Binder design notes: a nanobody against small ribosomal subunit protein bS20

The target is the bacterial small ribosomal subunit protein bS20.

Target sequence: MANHRSAEKRHRQNLKRRARNRSARAEIRTTIKATLQSIKEGNGEKAAEKAQQATRLLDKGVSHGLVHRNAARRRISRLHRRLAQQAKE

Starting nanobody, numbered sequentially along the chain: QVQLQESGGGLEQPGGSLRLSCATSGVKLYLLAIGWYRQAPGKQRELVATFESFGTIKYADFVEGRFTISRDNAKNTVYLQMNGLRPEDTAVYYCHARRLFPIPGEPDDYWGQGTQVTVSS

Predicted starting complex, target first:
């Protein structure tokens, strides 16, 4: 009985953490999508700006445990190669 | 192959002006942090001016508003306008570039061969 209030507080904090994490992951996905869209449009300078933002968000996500290191590294590398390819086209 | 080629150096009098150019090939400027370093005899190479990410420009304190960095993305060329030259500005000026988006297996940094600036005392 005495721990009922502590369990409710812990549950509320868990809900807040999950919402914060969901928002951070959504920002990562949205920025990556914006980068790829700029590449498709042939706007290399805008794509480079978005790619740097995406890279910073992925690195932050790894630091905060939201994204696996190897998955972030692969996604970053893929973005960099596509950006370089578009600049040659 | 990324290559940097400096030009525009020479001999000037105190208070004079020079415009340095760095012609860049093999990579677009918007993929680079790019700018200028200098090295006087017997001294370490030091930053003069650079374009960082997102178009942010950084100047060394000794520039004191006398130099202006600029770029022309269409010509893939970076410039350093040097006004109010002083004898202490005498040095070899180097163009330096760093990839903003590293590619495994490629160098991250590139240097030109340098151009001599001499300001008579």
């Amino acid at each position: 009985m005495a721990n009922h209030r502590s369990a409710e507080k812990r549950h509320r904090q868990n809900l807040k953490r999950r919402a914060r994490n969901r928002s951070a992951r959504a920002e990562i996905r949205t920025t990556i999508k914006a980068t790829l869209q700029s590449i498709k449009e042939g706007n290399g300078e805008k794509a480079a700006e978005k790619a740097q933002q995406a890279t910073r968000l992925l690195d932050k996500g790894v630091s905060h445990g939201l994204v696996h290191r190897n998955a972030a590294r692969r996604r970053i590398s893929r973005l960099h190669r596509r950006l370089a390819q578009q600049a040659k086209e | 192959q990324v290559q940097l080629q400096e030009s525009g150096g020479g001999l000037e009098q105190p208070g004079g002006s020079l415009r340095l150019s760095c012609a860049t090939s093999g990579v677009k400027l918007y993929l680079l942090a790019i700018g200028w370093y200098r090295q006087a005899p017997g001294k370490q190479r030091e930053l003069v001016a650079t374009f960082e990410s997102f178009g942010t420009i950084k100047y060394a304190d000794f520039v004191e508003g006398r130099f202006t960095i600029s770029r022309d993305n269409a010509k893939n060329t970076v410039y350093l306008q040097m006004n109010g030259l002083r004898p202490e500005d005498t040095a070899v000026y180097y163009c330096h570039a760093r990839r903003l988006f590293p590619i495994p297996g490629e160098p991250d940094d590139y240097w030109g061969q340098g151009t001599q600036v001499t300001v008579s005392s």

Every structure and every outcome below was computed, with binding effects predicted from modelled interfaces; nothing was measured in the laboratory.

The first variant carried L29F, in the binder's first CDR loop. Predicted binding was unchanged, so the working design stayed as it was. Leu29 had no steady contact with the target, and neither did Phe29. Its neighbours did the work there: Lys28 lay against the target's Ala87, and Tyr30 against Gly44 and Glu45. A larger, aromatic side chain probably counts for little where it does not meet the target.

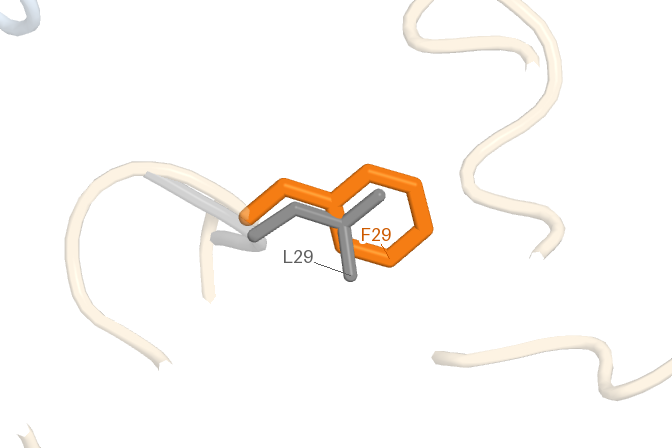
Close-up of L29F, with the old side chain in gray and the new one in orange; target residues would be blue, but none is close enough to be drawn. In every panel, a dashed line is a polar contact in that particular model; a bond that most other predictions lack is treated as absent in the text.

Next came P104D, in the third CDR loop. Predicted affinity rose, and the edit was carried forward. Pro104 had made only a light contact with the target's Ser77, and Asp104 had no steady contact at all in the new model. Elsewhere, the binder's Phe54 now also reached the target's Ala48. The direct contacts therefore do not account for the gain. One possible reason is charge: Ser77 sits in an arginine-rich stretch of the target, where a negative side chain should be welcome even without a defined partner.

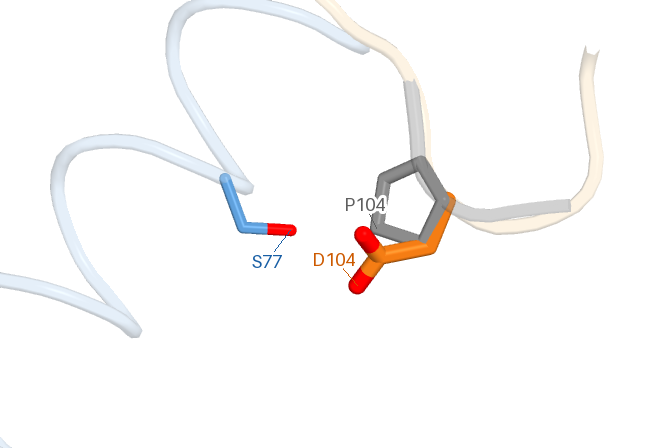
Close-up of P104D beside the target's Ser77.

L32Y returned to the first CDR loop. Predicted affinity decreased, and the edit was dropped. Neither Leu32 nor Tyr32 had a steady target contact, so any effect was indirect. Around it, the binder's Tyr30 gained packing against Ala48, Ile103 gained packing against His80, and the backbone of Asp104 formed a hydrogen bond to Ser77. Framework residue Asn73 lost its hydrogen bond to Glu45. With more contacts gained than lost, the contact list does not explain the drop.

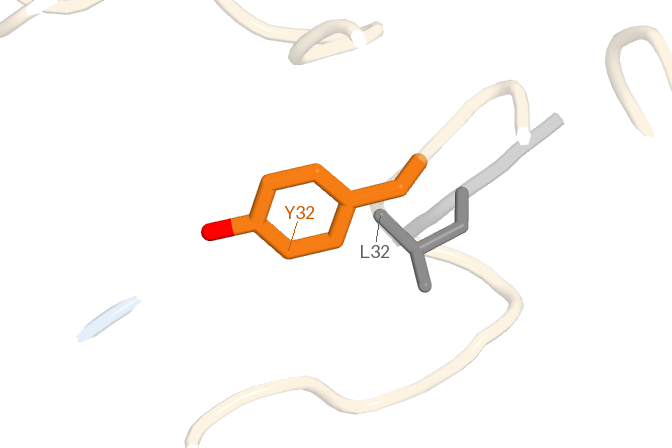
Close-up of L32Y, with no target residue close enough to be drawn.

The next variant joined two loops, with L31Y + P102V. Predicted affinity fell sharply, and the working design was kept. Leu31 had lightly touched Ala48, Leu83, Ala84 and Ala87; Tyr31 packed more firmly against Ala48, Leu83 and Ala87. Pro102 had offered a backbone hydrogen bond to His80, whereas Val102 only grazed that residue. Lys28 also lost Ala87, and Phe54 left Ala48 and Glu49 for new contacts with Gln52, Gln53 and Arg56. The lost hydrogen bond may have cost more than the larger side chain at 31 gave back, but the two edits cannot be separated.

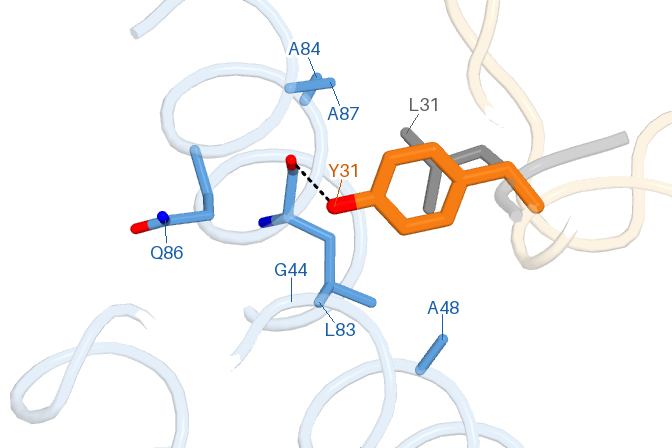
Close-up of L31Y, with the target's Gly44, Ala48, Leu83, Ala84, Gln86 and Ala87.

Y30Q was a single edit in the first CDR loop. Predicted affinity fell by a large margin, and Tyr30 stayed. That tyrosine had been lying against the target's Gly44 and Glu45. With Gln30 the model could not settle on a reliable placement, so no replacement contacts can be described. Glutamine is smaller and has no aromatic ring, which probably leaves it with too little surface to fill the same place.

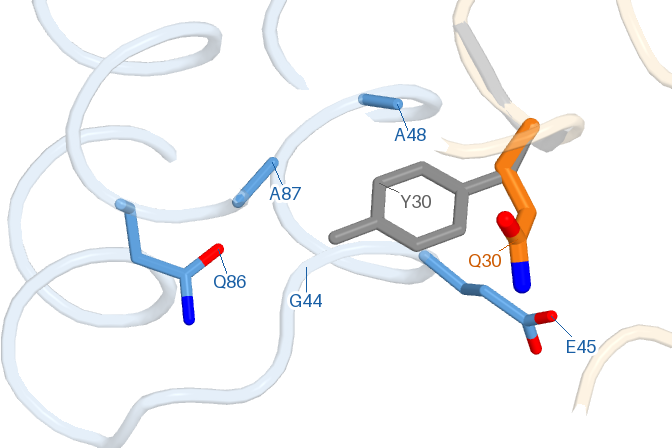
Close-up of Y30Q, with the variant laid onto the earlier design's pose, beside the target's Gly44, Glu45, Ala48, Gln86 and Ala87.

L32F + I103Y paired an edit in the first CDR loop with one in the third. Predicted binding was improved, and both edits joined the working design. Phe32, like Leu32, had no steady contact. Position 103 changed much more: Ile103 had brushed His80 and Ala84, while Tyr103 packed against Ser77, His80, Arg81 and Ala84. Tyr30 also reached Ala48, and the backbone of Asp104 hydrogen-bonded to Ser77 and Arg81, while Asn73 lost its bond to Glu45. The broad aromatic side chain at 103 is a plausible source of the gain, though this variant alone cannot credit either edit.

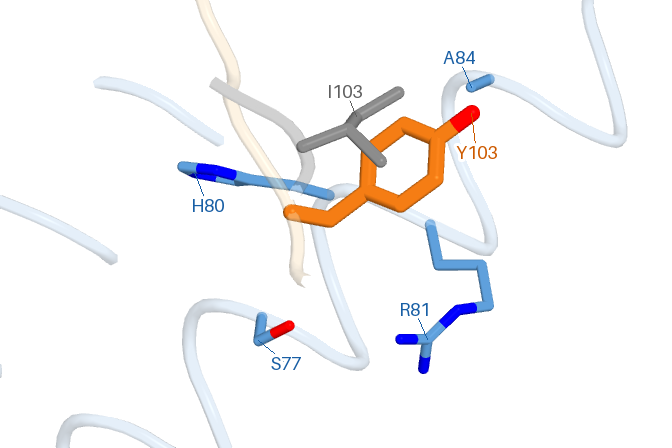
Close-up of I103Y, with the target's Ser77, His80, Arg81 and Ala84.

S53G + F54Y altered two neighbours in the second CDR loop. Predicted binding was unchanged, and neither edit was kept. Ser53 had lightly touched Gln52, and Gly53 had no steady contact. Phe54 had packed against Ala48, Glu49 and Gln52; Tyr54 gave up the first two but both packed against Gln52 and hydrogen-bonded to it. The added polar contact may have offset the lost packing, or this edge of the interface may simply contribute little.

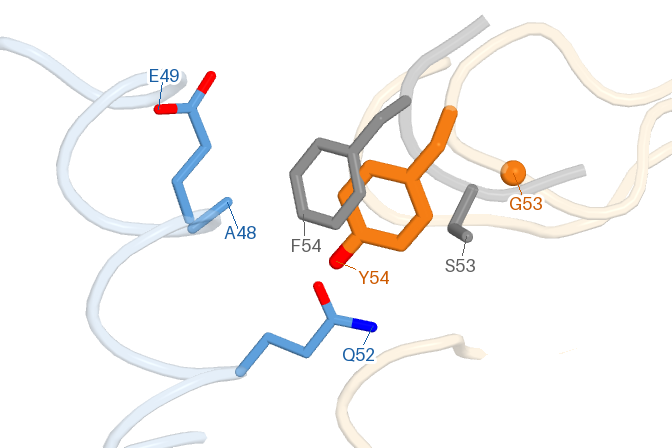
Close-up of S53G + F54Y, with the target's Ala48, Glu49 and Gln52.

F54N tested the same loop position alone. Predicted affinity was again unchanged, and the working design kept Phe54. The small, polar Asn54 had no steady contact, so the packing against Ala48, Glu49 and Gln52 disappeared at no predicted cost. That suggests the phenylalanine's contacts were worth little, perhaps because a greasy ring gains less beside polar residues such as Glu49 and Gln52.

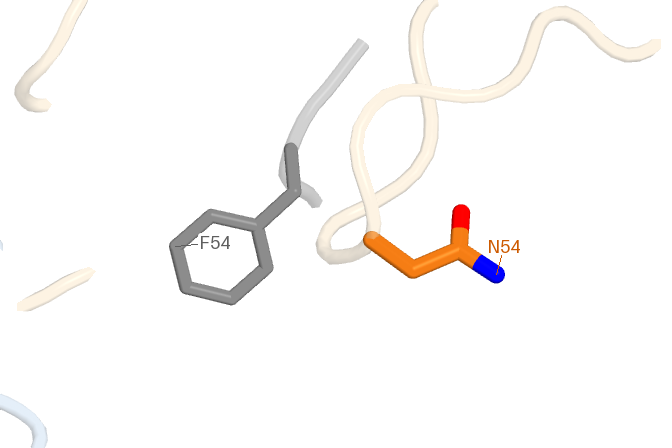
Close-up of F54N, with the old binder laid onto the new pose and no target residue close enough to be drawn.

R99I + F101K + P102L changed three residues of the third CDR loop. Predicted affinity dropped steeply, and all three edits were discarded. In the working design Arg99 touched Ala84 lightly, Phe101 packed against Ala48, Ala51, Gln52, His80 and Leu83, and the backbone of Pro102 hydrogen-bonded to His80. The model gave no trustworthy placement for the variant. Putting a charged lysine where an aromatic ring had met alanines and a leucine is a likely contributor, but the edits were not tested apart.

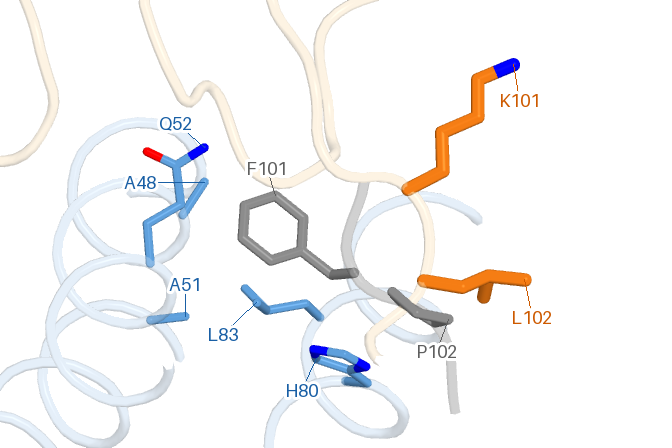
Close-up of F101K and P102L, with the target's Ala48, Ala51, Gln52, His80 and Leu83.

L29F + F54N + D108E touched all three CDR loops. Predicted affinity increased, and the three edits were carried forward together. None of the positions had a steady target contact afterwards, and only Phe54 had one before. The visible gain lay elsewhere: Asp104, already present, now formed a salt bridge with the target's Arg73. This pairing of opposite charges may underlie the improvement. L29F and F54N had each been neutral alone in earlier backgrounds, and D108E had not been tried by itself, so the credit stays with the combination.

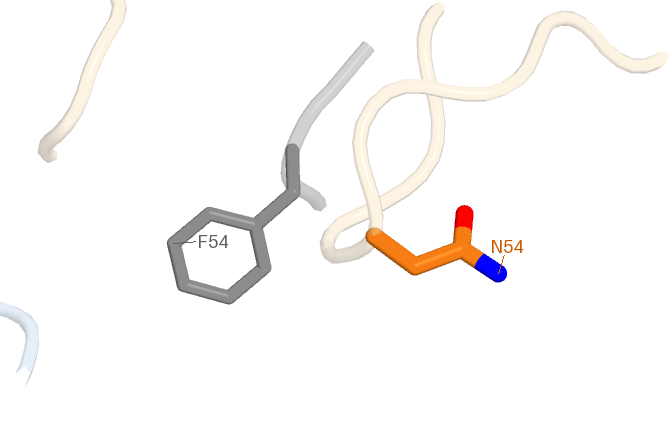
Close-up of F54N from this variant, with the old binder laid onto the new pose and no target residue close enough to be drawn.

Y30G removed the side chain at position 30. Predicted affinity fell sharply, and Tyr30 was retained. In the working design it packed against Gly44, Glu45 and Ala48. Glycine has no side chain to cover those residues, which probably explains much of the loss. The model again failed to place the variant reliably, so its actual contacts are unknown.

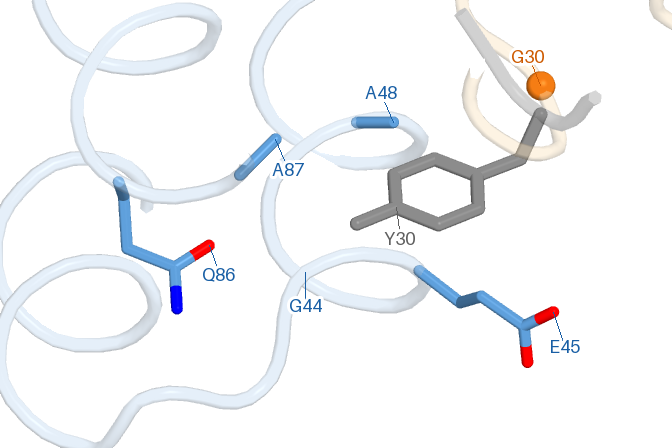
Close-up of Y30G, with the variant laid onto the earlier design's pose, beside the target's Gly44, Glu45, Ala48, Gln86 and Ala87.

Y103I restored the starting residue at position 103 within the newer design. Predicted affinity went down, and Tyr103 was kept. Tyr103 had covered Ser77, His80, Arg81 and Ala84, while Ile103 packed only against Arg81. Isoleucine is greasy but smaller and not aromatic, so it probably could not span the same patch. As a single edit, this showed that the tyrosine itself mattered in this background.

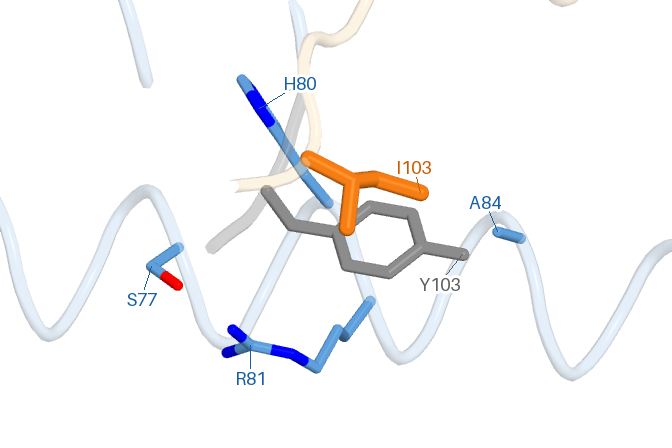
Close-up of Y103I, with the target's Ser77, His80, Arg81 and Ala84.

Y103S put a much smaller, polar residue at the same position. Predicted binding was greatly reduced, and the edit was rejected. Ser103 kept only a faint contact with His80. The effects spread: Leu31 lost its packing against Leu83, and Asp104 lost both its salt bridge with Arg73 and its backbone hydrogen bond to Ser77. A new hydrogen bond from Ser53 to Gln52 did not make up for this. The loss of side-chain bulk is the likeliest cause.

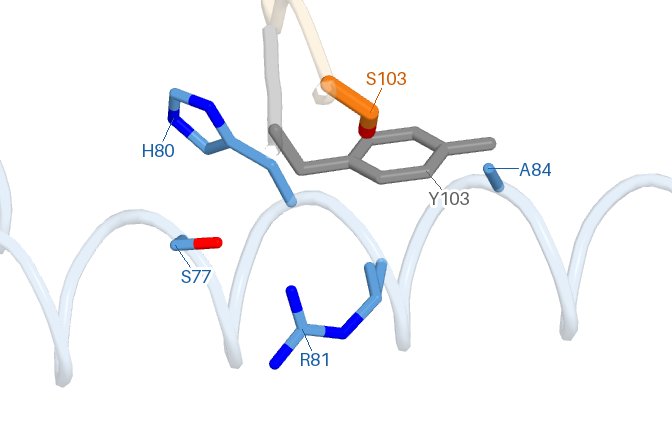
Close-up of Y103S, with the target's Ser77, His80, Arg81 and Ala84.

Y30R + R99T + D104G combined one edit in the first CDR loop with two in the third. Predicted affinity fell heavily, and the working design was unchanged. Tyr30's packing against Gly44, Glu45 and Ala48 was at stake, as were Arg99's slight contact with Ala84 and Asp104's bonds to Arg73, Ser77 and Arg81. No dependable pose emerged. Glycine cannot supply the charge for a salt bridge, which may be part of the loss, but the shares of the three edits are unknown.

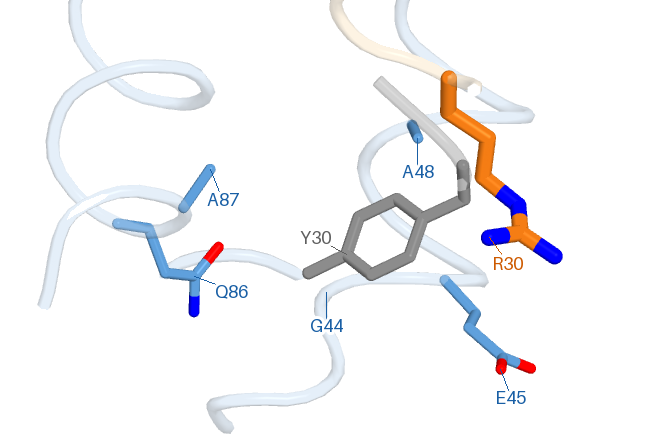
Close-up of Y30R, with the target's Gly44, Glu45, Ala48, Gln86 and Ala87.

Y30P + F101Y + Y103F changed three aromatic residues at once. Predicted affinity showed a large decrease, and none of the edits was adopted. Together the original side chains covered much of the target surface, from Gly44 through Ala48 and His80 to Ala84. The variant had no reliable pose, so its contacts cannot be compared. Proline's lack of an aromatic ring at position 30 may have hurt; the data do not show whether the milder swaps at 101 and 103 did.

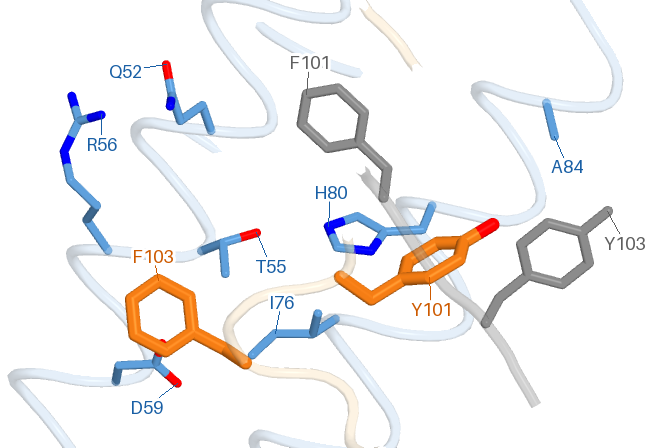
Close-up of F101Y and Y103F, with the variant laid onto the earlier design's pose, beside target residues including Gln52, Thr55, Arg56, His80 and Ala84.

F101A + D104N paired two edits in the third CDR loop. Predicted affinity fell by a wide margin, and both were left out. Phe101 had packed against Ala48, Ala51, Gln52, His80 and Leu83, and Asp104 had held Arg73 through a salt bridge. Alanine is far smaller than phenylalanine, and asparagine is uncharged, so a loss of both packing and charge pairing is a reasonable inference. With no confident placement, neither edit can be singled out.

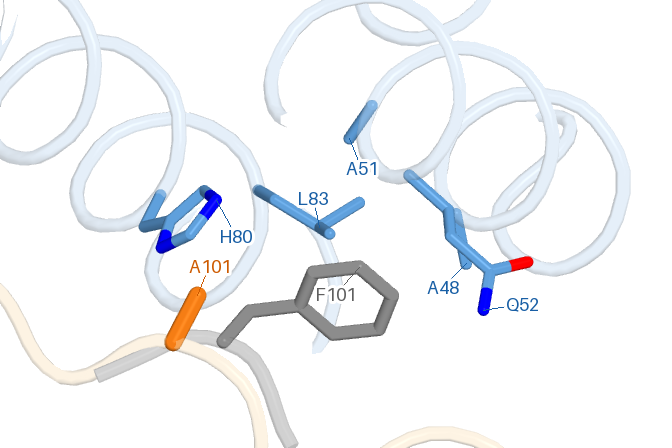
Close-up of F101A, with the variant laid onto the earlier design's pose, beside the target's Ala48, Ala51, Gln52, His80 and Leu83.

L31V + F101L + Y103N trimmed three contact residues. Predicted binding was much reduced, and the working design stood. Leu31 had packed against Leu83, Phe101 against the patch from Ala48 to Leu83, and Tyr103 against Ser77, His80, Arg81 and Ala84. All three replacements are smaller, and two aromatic rings were lost, which probably left the surface poorly covered. The model offered no reliable pose with which to check this or to rank the edits.

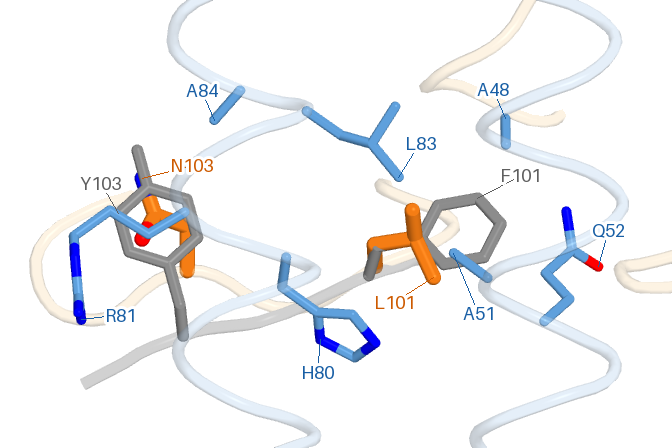
Close-up of F101L and Y103N, with target residues including Ala48, Ala51, Gln52, His80, Arg81 and Leu83.

Y30K + F101Y + P102K brought two lysines to the interface. Predicted affinity fell far below that of the working design, and the edits were dropped. They replaced Tyr30, Phe101 and Pro102, whose backbone had hydrogen-bonded to His80. Again the pose was not trustworthy. Added positive charge facing a target rich in arginine and lysine is a plausible problem, though the effect of each edit remains open.

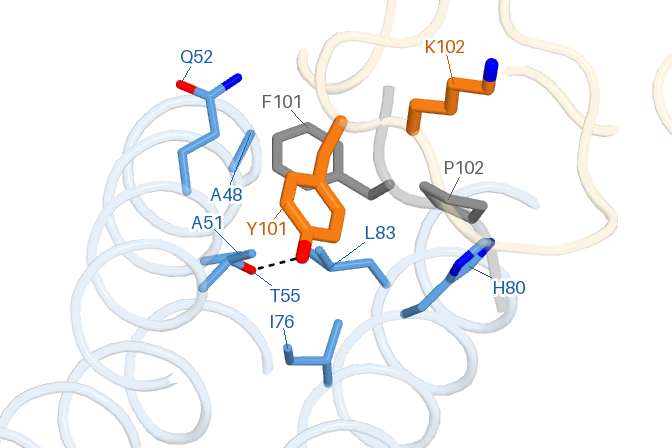
Close-up of F101Y and P102K, with target residues including Ala48, Ala51, Gln52, His80 and Leu83.

L31I + P102W + D104G spanned the first and third CDR loops. Predicted affinity declined greatly, and the working design was kept. Here the contacts could be compared. Ile31 packed against Ala87 instead of Leu83, Trp102 only skimmed His80 in place of the backbone hydrogen bond, and Gly104 had no steady contact. Tyr103 also lost Ser77. Losing the charged side chain at 104, and with it the salt bridge to Arg73, probably contributed, but the three effects are entangled.

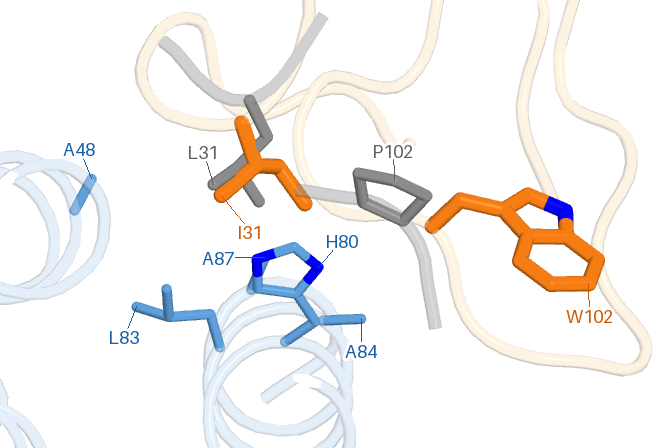
Close-up of L31I and P102W, with the target's Ala48, His80, Leu83, Ala84 and Ala87.

The best design overall was the one carrying L29F, L32F, F54N, I103Y, P104D and D108E, with a predicted affinity far above that of the starting nanobody.

Final nanobody sequence: QVQLQESGGGLEQPGGSLRLSCATSGVKFYLFAIGWYRQAPGKQRELVATFESNGTIKYADFVEGRFTISRDNAKNTVYLQMNGLRPEDTAVYYCHARRLFPYDGEPEDYWGQGTQVTVSS

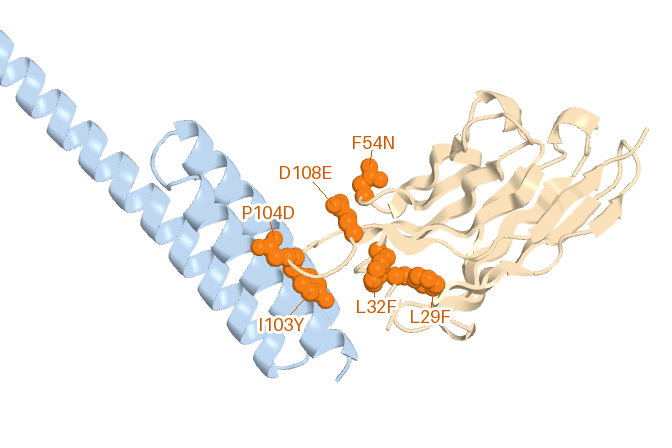
The whole final complex, with the target in pale blue, the binder in pale orange, and the side chains that differ from the start shown as orange spheres.

What this target wants, according to the predictions, is a binder that covers a helical surface of small nonpolar residues and also answers the arginines beside it. Position 30 favors tyrosine, packed against Gly44, Glu45 and Ala48: glutamine and glycine each brought a large predicted loss alone, and arginine, proline and lysine did no better in combinations. Position 103 also favors tyrosine, over Ser77, His80, Arg81 and Ala84. Isoleucine was worse and serine much worse as single edits.

Position 104 favors aspartate, which improved on proline by itself and later paired with Arg73; glycine and asparagine appeared only in combinations that fell sharply. Phe101 fills the patch formed by Ala48, Ala51, Gln52, His80 and Leu83, and Pro102 contributes a backbone hydrogen bond to His80. Every variant that changed either residue lost heavily, but always alongside other edits, so keeping both is cautious advice. The same caution applies to Leu31, which packs against Leu83.

Position 54 tolerates change, since losing its contacts cost nothing in the predictions. Position 29 was likewise neutral when tested alone. Position 32 is less clear: tyrosine was unfavorable there, while phenylalanine arrived only with I103Y. The predictions favor keeping the aromatic residues at 30 and 103 and the negative charge at 104, and avoiding small or polar replacements at 30 and 103.